The target is a BolA family transcriptional regulator from a Pelagibacteraceae bacterium.

Target sequence: MNLDNIKILLQDISQFEILEIIDNSAKHKGHTGVENSSTMLTHVELRILNKNNLNKIDIHRTIHKKLDSVFKFGLHSLEIKISNR

Starting minibinder sequence: QNEEEEEEYMRTFFMEHKGKNYYVVFEVDEDDPDTVTLYVWINGELKELATVPATTDEEIRERAAELLDQL

A model of the two together, with the target as the first chain:
């Protein structure tokens, strides 16, 4: 599971815009470098543009439903920053 | 200055409490950064728990654990 999977899962959303998807899971690996091995995706940050003035709880529900498989795969933290412009 | 960026901030984290798994969400109060509103996912619904003082991830988890005991 990587960021491209998250992008694909979220790509058909039209009610709001995904501005940025950040994988912070790498903070849990060695600081001198990353070997060419799969790393479990544990921490994701999303930046959202709420262009249609949706309720933030509804935005959160939508994202959670789209990313259900990611949470089952082991996601421990999802940070959502919502801009209302 | 408040005029640069108005972003709402919500974070979901996974926690296990007394053998049950929860997705807990918190939102920092826009006017009081030392206060968060905590929610929990139950049966596909995001249920509001309480608004409590907490500023670190550790404090937030402790407050969430206390509130989950009251469910």
């Amino acid at each position: 599971m990587n960021l491209d999977n998250i992008k694909i899962l979220l790509q058909d959303i039209s009610q709001f815009e995904i501005l940025e998807i950040i994988d912070n899971s790498a903070k849990h690996k060695g600081h001198t470098g990353v070997e060419n091995s799969s790393t479990m995706l544990t921490h994701v940050e999303l930046r959202i543009l709420n262009k249609n003035n949706l309720n933030k709880i509804d935005i959160h529900r939508t994202i959670h439903k789209k990313l259900d498989s990611v949470f089952k795969f082991g996601l421990h933290s999802l940070e959502i920053k919502i801009s209302n412009r | 200055q408040n005029e640069e960026e108005e972003e709402e901030y919500m974070r979901t984290f996974f926690m296990e409490h007394k053998g049950k798994n929860y997705y807990v969400v918190f939102e920092v109060d826009e006017d009081d950064p030392d206060t968060v509103t905590l929610y929990v996912w139950i049966n596909g619904e995001l249920k509001e728990l309480a608004t409590v003082p907490a500023t670190t991830d550790e404090e937030i988890r402790e407050r969430a654990a206390e509130l989950l005991d009251q469910l």

All structures here are computed, and the effects on binding are estimates that no experiment has tested.

## Design 1: R11V

What happens when R11V puts a short, uncharged side chain in the binder's first strand?

Prediction: The mutation is tolerated, with no clear gain. Valine rests against target E79 as arginine did, suggesting that positive charge is not essential here. The starting design remains the incumbent, the best so far and the parent of the next design.

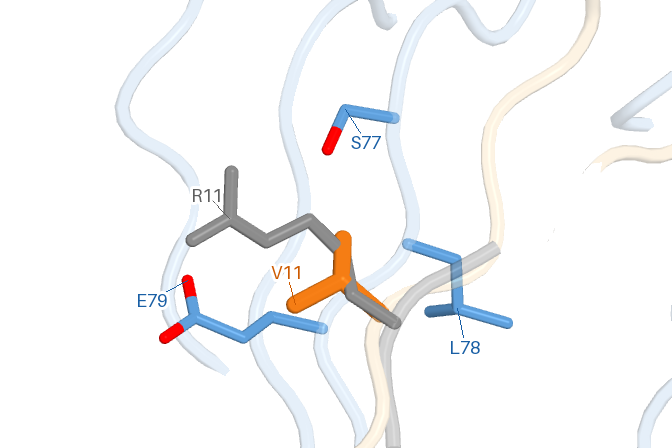
R11V near target S77, L78 and E79, with the old side chain in gray, the new one in orange and target residues in blue. In every panel, a dashed line is a polar contact in that particular model; the text counts only contacts that most of the models share.

## Design 2: Y9M, F14I, Y23R

How does the binder fare with Y9M and F14I in its first strand and Y23R in its second?

Prediction: Binding improves, and this design becomes the incumbent. M9 keeps the tyrosine's contacts with target E79 and K81, while I14 retains target H76 and also reaches F71. Y23 lay against target H64 and F71; R23 stays on F71 and forms a salt bridge with D68. Both the charge pairing and the extra nonpolar contact could help, but their contributions cannot be separated.

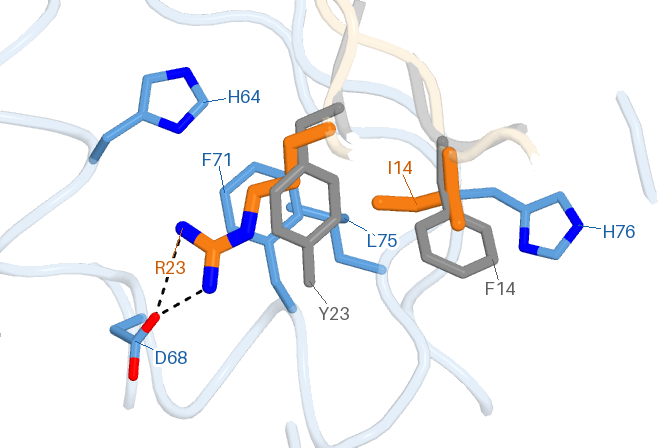
Y23R and F14I with target H64, D68, F71, L75 and H76.

## Design 3: R23Y, E27D, Y39F

What follows from R23Y and E27D in the second strand, together with Y39F in the third?

Prediction: Affinity decreases, so the mutations are dropped. D27 preserves the salt bridge to target K56, and F39 still touches target I57. Tyrosine at 23 keeps target F71 but gives up the salt bridge to D68. That is a plausible cause, though binder T12 also loses target H64 and binder I14 loses target F71.

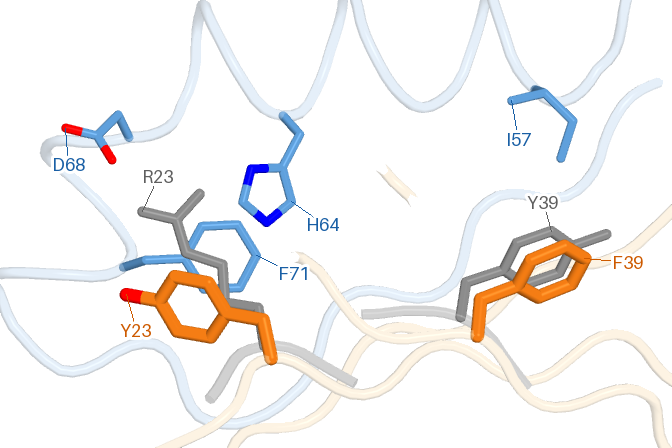
R23Y and Y39F with target I57, H64, D68 and F71.

## Design 4: F13I

Does it matter if F13I exchanges an aromatic ring for a branched side chain in the first strand?

Prediction: The mutation strongly boosts binding and is carried forward. Either residue only grazes target H76, and some neighboring interactions disappear, including the hydrogen bond from binder T12 to target H60. The contacts do not explain the gain.

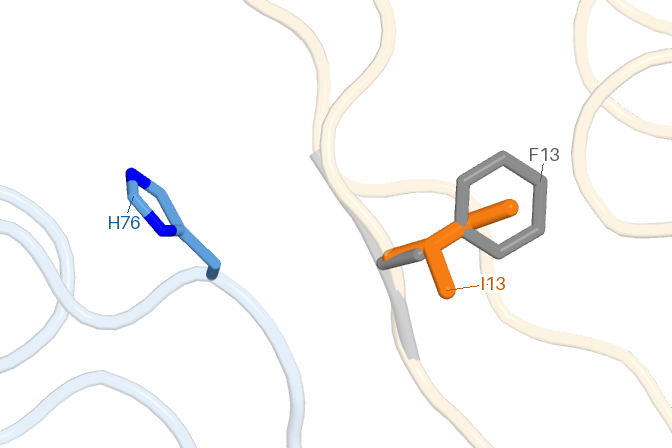
F13I beside target H76.

## Design 5: R23E

What does reversing a charge with R23E do in the second strand?

Prediction: The reversal is highly damaging and is discarded. R23 hydrogen-bonds to target H64, leans on F71 and pairs with D68. Glutamate holds on to H64 alone. Replacing a salt bridge with a like charge near target D68 probably accounts for much of the loss.

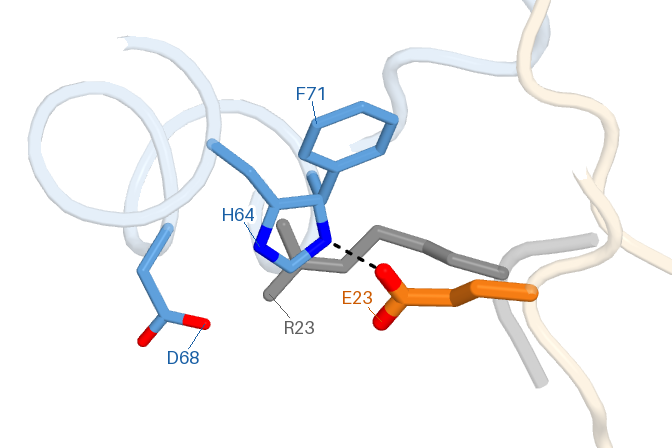
R23E with target H64, D68 and F71.

## Design 6: M10L

How does M10L, a swap between hydrophobic residues in the first strand, affect the complex?

Prediction: Affinity falls sharply, and the incumbent stands. M10 lies against I57 and H60 on a target helix while its backbone pairs with target I80. Leucine keeps H60 and the backbone pairing but touches K56 instead of I57. In this background, the longer, more flexible methionine may fit the helix better.

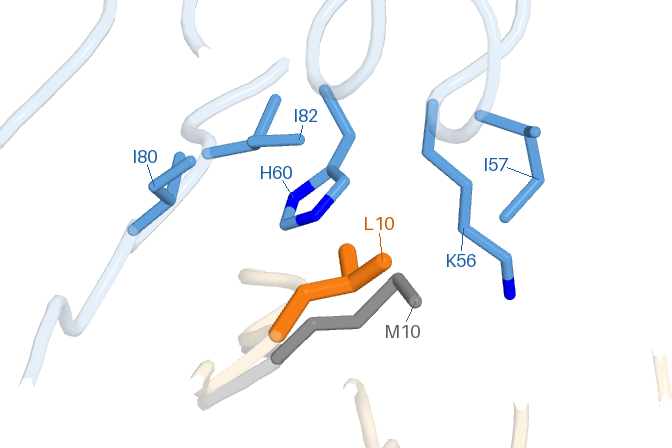
M10L among target K56, I57, H60, I80 and I82.

## Design 7: M10I

And what of M10I, which branches the side chain closer to the backbone?

Prediction: This too greatly diminishes binding, so M10 stays. Like leucine, isoleucine trades target I57 for K56 while keeping H60 and the backbone bond to I80. With the rest of this sequence held fixed, hydrophobicity alone seems insufficient.

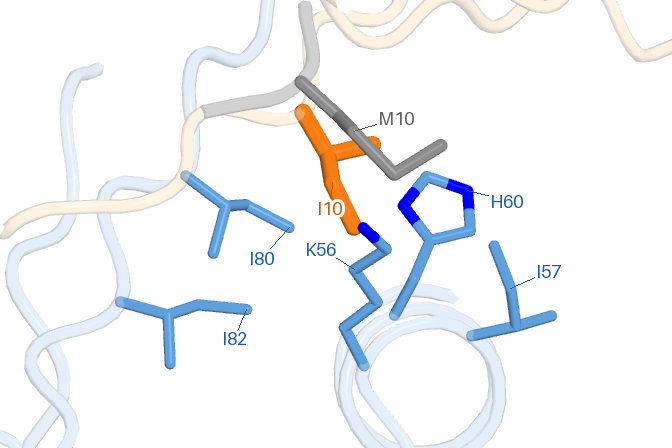
M10I among target K56, I57, H60, I80 and I82.

## Design 8: T12V

What is the effect of T12V, which replaces a hydroxyl with a methyl group in the first strand?

Prediction: Binding is much weaker, and the mutation is dropped. Valine still touches target H64 and F71, keeps the backbone pairing with L78 and adds contact there. It cannot make threonine's hydrogen bond to target H64, which suggests that the hydroxyl matters when it has that partner.

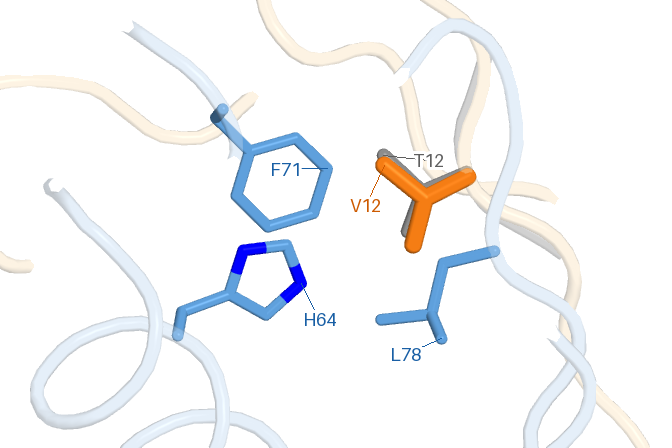
T12V with target H64, F71 and L78.

## Design 9: R11A

How does the incumbent respond when R11A trims a first-strand side chain to a methyl group?

Prediction: Affinity decreases steeply, so R11 is kept. Alanine still touches target E79, and binder I14 even regains its backbone bond to target H76. Nothing in these contacts accounts for the drop.

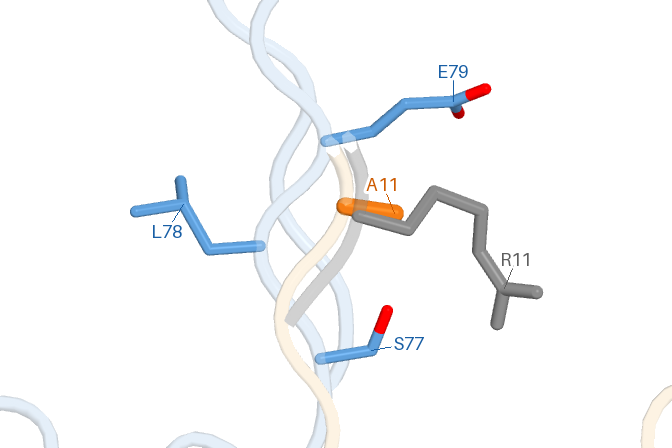
R11A near target S77, L78 and E79.

## Design 10: R11Y, T12Y, E27W

What comes of adding aromatic rings through R11Y and T12Y in the first strand and E27W in the second?

Prediction: The combination is severely damaging and is set aside. In the incumbent, R11 touches target E79, T12 nestles against target H64 and F71, and E27 pairs with target K56. The mutant cannot be placed reliably on the target. Crowding at position 12 and removal of the charge at 27 are both possible causes.

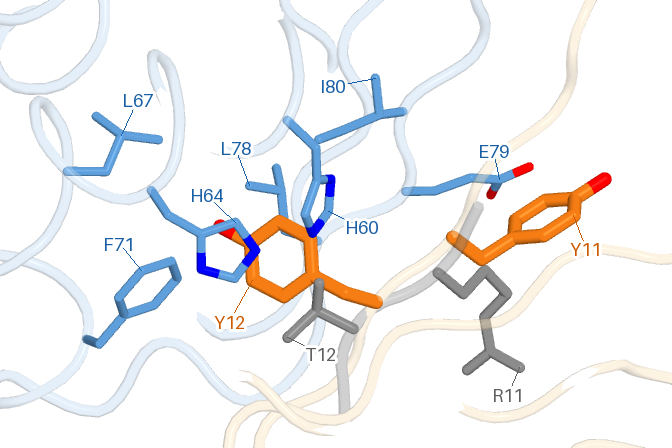
T12Y and R11Y with target H60, H64, L67, F71, L78, E79 and I80.

## Design 11: E6P, M9E, M10P

What if E6P in the N-terminal loop accompanies M9E and M10P in the first strand?

Prediction: Binding is greatly diminished, and the incumbent is unchanged. No dependable bound structure emerges, so explanations are tentative. E6 only skimmed the target, but M10 paired with the backbone of target I80, and proline lacks the amide hydrogen used in strand pairing. E9 also puts a negative charge where methionine touched target E79.

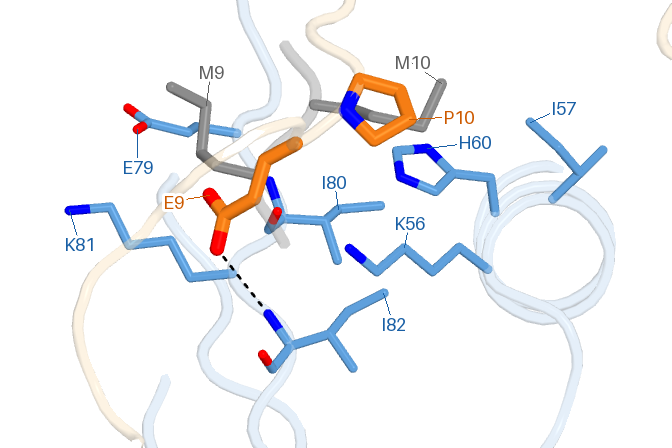
M10P and M9E with target K56, I57, H60, E79, I80, K81 and I82.

## Design 12: T12Q

How does a longer polar side chain, introduced by T12Q, fare in the first strand?

Prediction: Affinity drops markedly, and threonine stays. The modeled binding arrangement becomes uncertain. Glutamine can form hydrogen bonds, but it may be too long for the space beside target H64 and F71, and it favors strands less than threonine does.

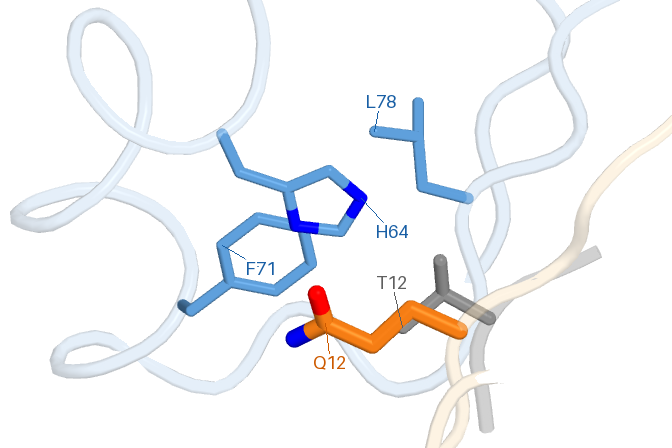
T12Q with target H64, F71 and L78.

## Design 13: E6Y, M10I, K18R

What happens when M10I in the first strand joins the loop mutations E6Y and K18R?

Prediction: The set is advantageous and becomes the incumbent. Where E6 only skimmed the surface, Y6 spreads across target L19, R47, K81, I82 and S83, and neighboring binder E7 gains hydrogen bonds to the backbone of target I82 and N84. I10 touches target H60 and I80 in place of methionine's I57 and H60. Position 18 makes no lasting contact either way, and binder T12 loses target H64.

Since M10I alone was predicted to be damaging, the tyrosine's broad contact is the likeliest source of the gain, although no design isolates it.

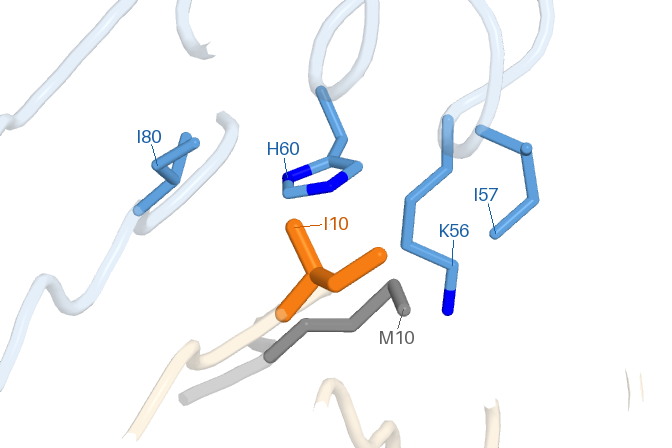
M10I with target K56, I57, H60 and I80.

## Design 14: R11A

What does R11A do in the first strand of this new incumbent?

Prediction: Here it boosts binding and is carried forward. Alanine keeps the contact with target E79 and gives up arginine's hydrogen bond to target S77, which does not explain the improvement. The same mutation had the opposite predicted effect in design 9, so its value appears to depend on the surrounding sequence.

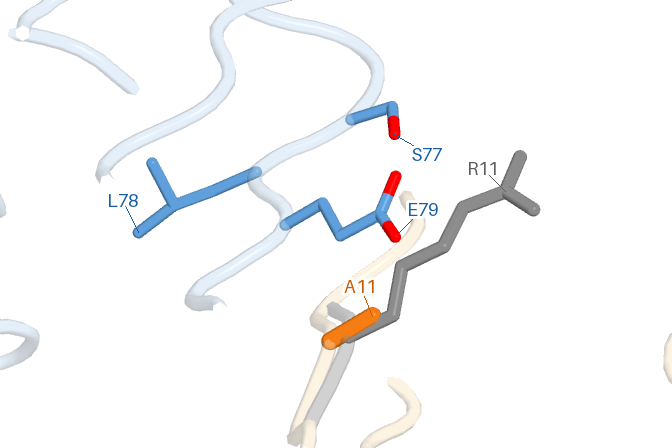
R11A beside target S77, L78 and E79.

## Design 15: T12V, E30D, E58A

How does T12V in the first strand fare alongside E30D in a loop and E58A in the binder's helix?

Prediction: The set is tolerated without clear benefit, so the incumbent stays. V12 keeps target F71 and the backbone bond to L78, adding side-chain contact with H60 and L78. D30 forms a salt bridge to target K56, which E30 only brushed, and position 58 stays off the interface. Unlike in design 8, T12 has no hydrogen bond to target H64 to lose. That may make valine acceptable, or the other mutations may compensate.

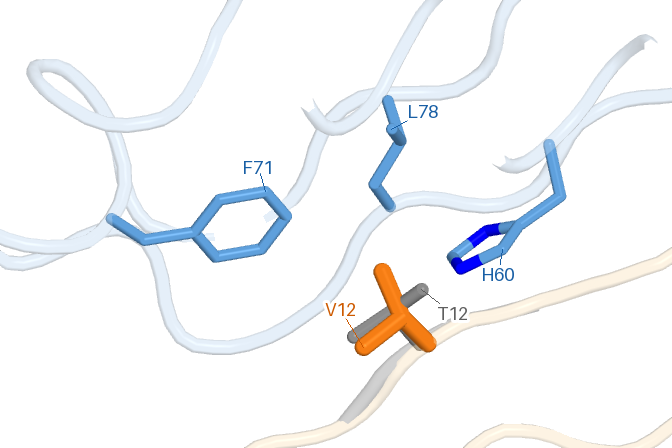
T12V with target H60, F71 and L78.

## Design 16: E8W, T12R, I13H

What results from placing E8W, T12R and I13H together in the first strand?

Prediction: Affinity decreases greatly, and none is kept. The binder settles in a different position. E8 touched target K56 and hydrogen-bonded to I82 and N84, whereas W8 meets only K81. R12 loses target F71 and L78, while H13 rests on target H76. Binder M9 now pairs with target I80, suggesting that the larger side chains push the strand out of register.

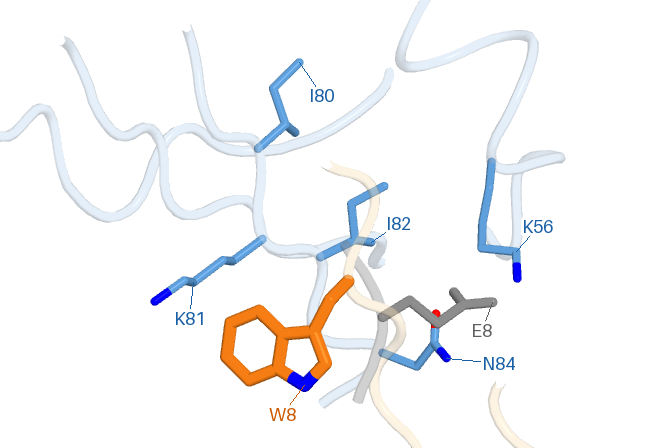
E8W with target K56, I80, K81, I82 and N84.

## Design 17: E5Q, E7Y, M9Q

What about E5Q in the N-terminal loop, combined with E7Y and M9Q in the first strand?

Prediction: These mutations sharply diminish binding and are dropped. Q5 loses the backbone-mediated bond to target S83. Y7 lies against target K81 and I82 but lacks glutamate's hydrogen bonds to I82 and N84, and Q9 has only a faint hold on target E79. Binder Y6 also leaves target L19, R47 and K81, so this end of the interface seems to loosen as a whole.

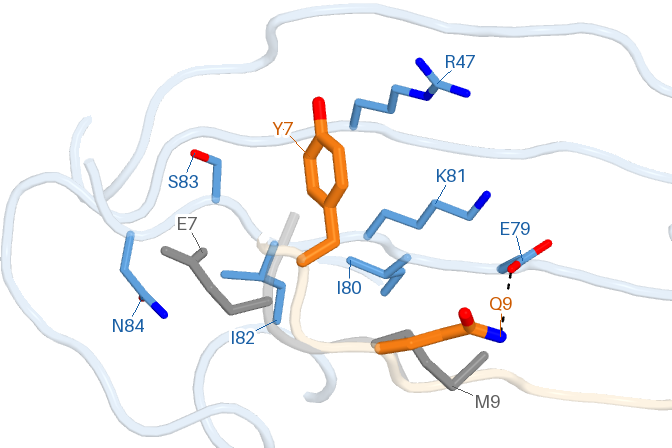
E7Y and M9Q with target R47, E79, I80, K81, I82, S83 and N84.

## Design 18: E8Y, M9R, I14D

How does the first strand respond to E8Y, M9R and I14D?

Prediction: The combination is highly damaging and is not adopted. The models give no trustworthy placement for the binder. Tyrosine removes the negative charge near target K56, arginine replaces the methionine on target E79 with a positive charge near K81, and aspartate puts a charge where isoleucine met target F71 and H76. Any of these could contribute.

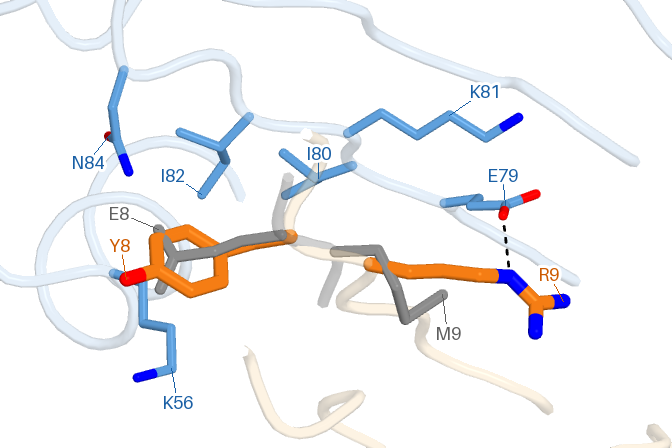
E8Y and M9R with target K56, E79, I80, K81, I82 and N84.

## What the predictions favor

Design 14 is the best overall, with a confidently modeled interface and much stronger predicted binding than the start. It carries E6Y, Y9M, M10I, R11A, F13I, F14I, K18R and Y23R.

Final sequence: QNEEEYEEMIATIIMEHRGKNYRVVFEVDEDDPDTVTLYVWINGELKELATVPATTDEEIRERAAELLDQL

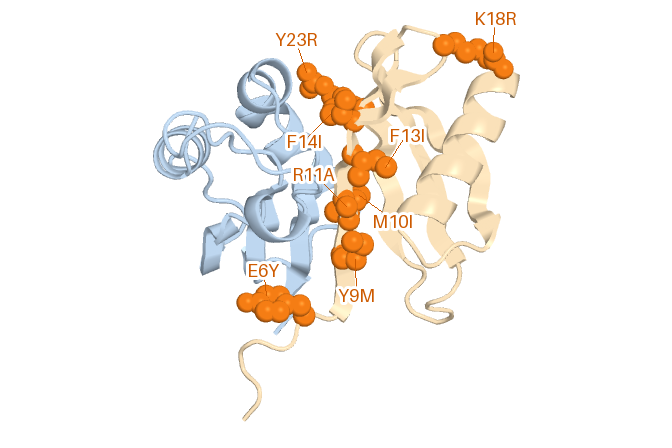
The whole final complex, with the target in pale blue, the binder in pale orange and side chains that differ from the start as orange spheres.

The predictions favor a binder strand running along the target's exposed strand edge, with binder positions 8, 10, 12 and 14 making backbone bonds to target I82, I80, L78 and H76. Their side chains face the neighboring helix. Position 8 suits glutamate near target K56, and 10 suits a hydrophobic residue against target H60: methionine, or isoleucine when accompanied by Y6 and R18. Beside target F71, the models favor a compact residue at 12, preferably threonine, and isoleucine at 14.

Around this core, they favor tyrosine at 6 reaching target L19 and R47, arginine at 23 facing target D68, and an acid at 27 facing target K56. Binder Y39, W41 and L46 cover the target helix from I57 to H64, though their importance is not tested separately. Isoleucine at 13 and, in the final background, alanine at 11 are favored for reasons the contacts do not reveal.

The predictions argue against negative charge at 23 and long or bulky residues at 12. Proline in the paired strand and aromatics at 7 or 8 also look risky, though they appear only in combinations. Choices at 10, 11 and 12 need rechecking whenever the surrounding sequence changes.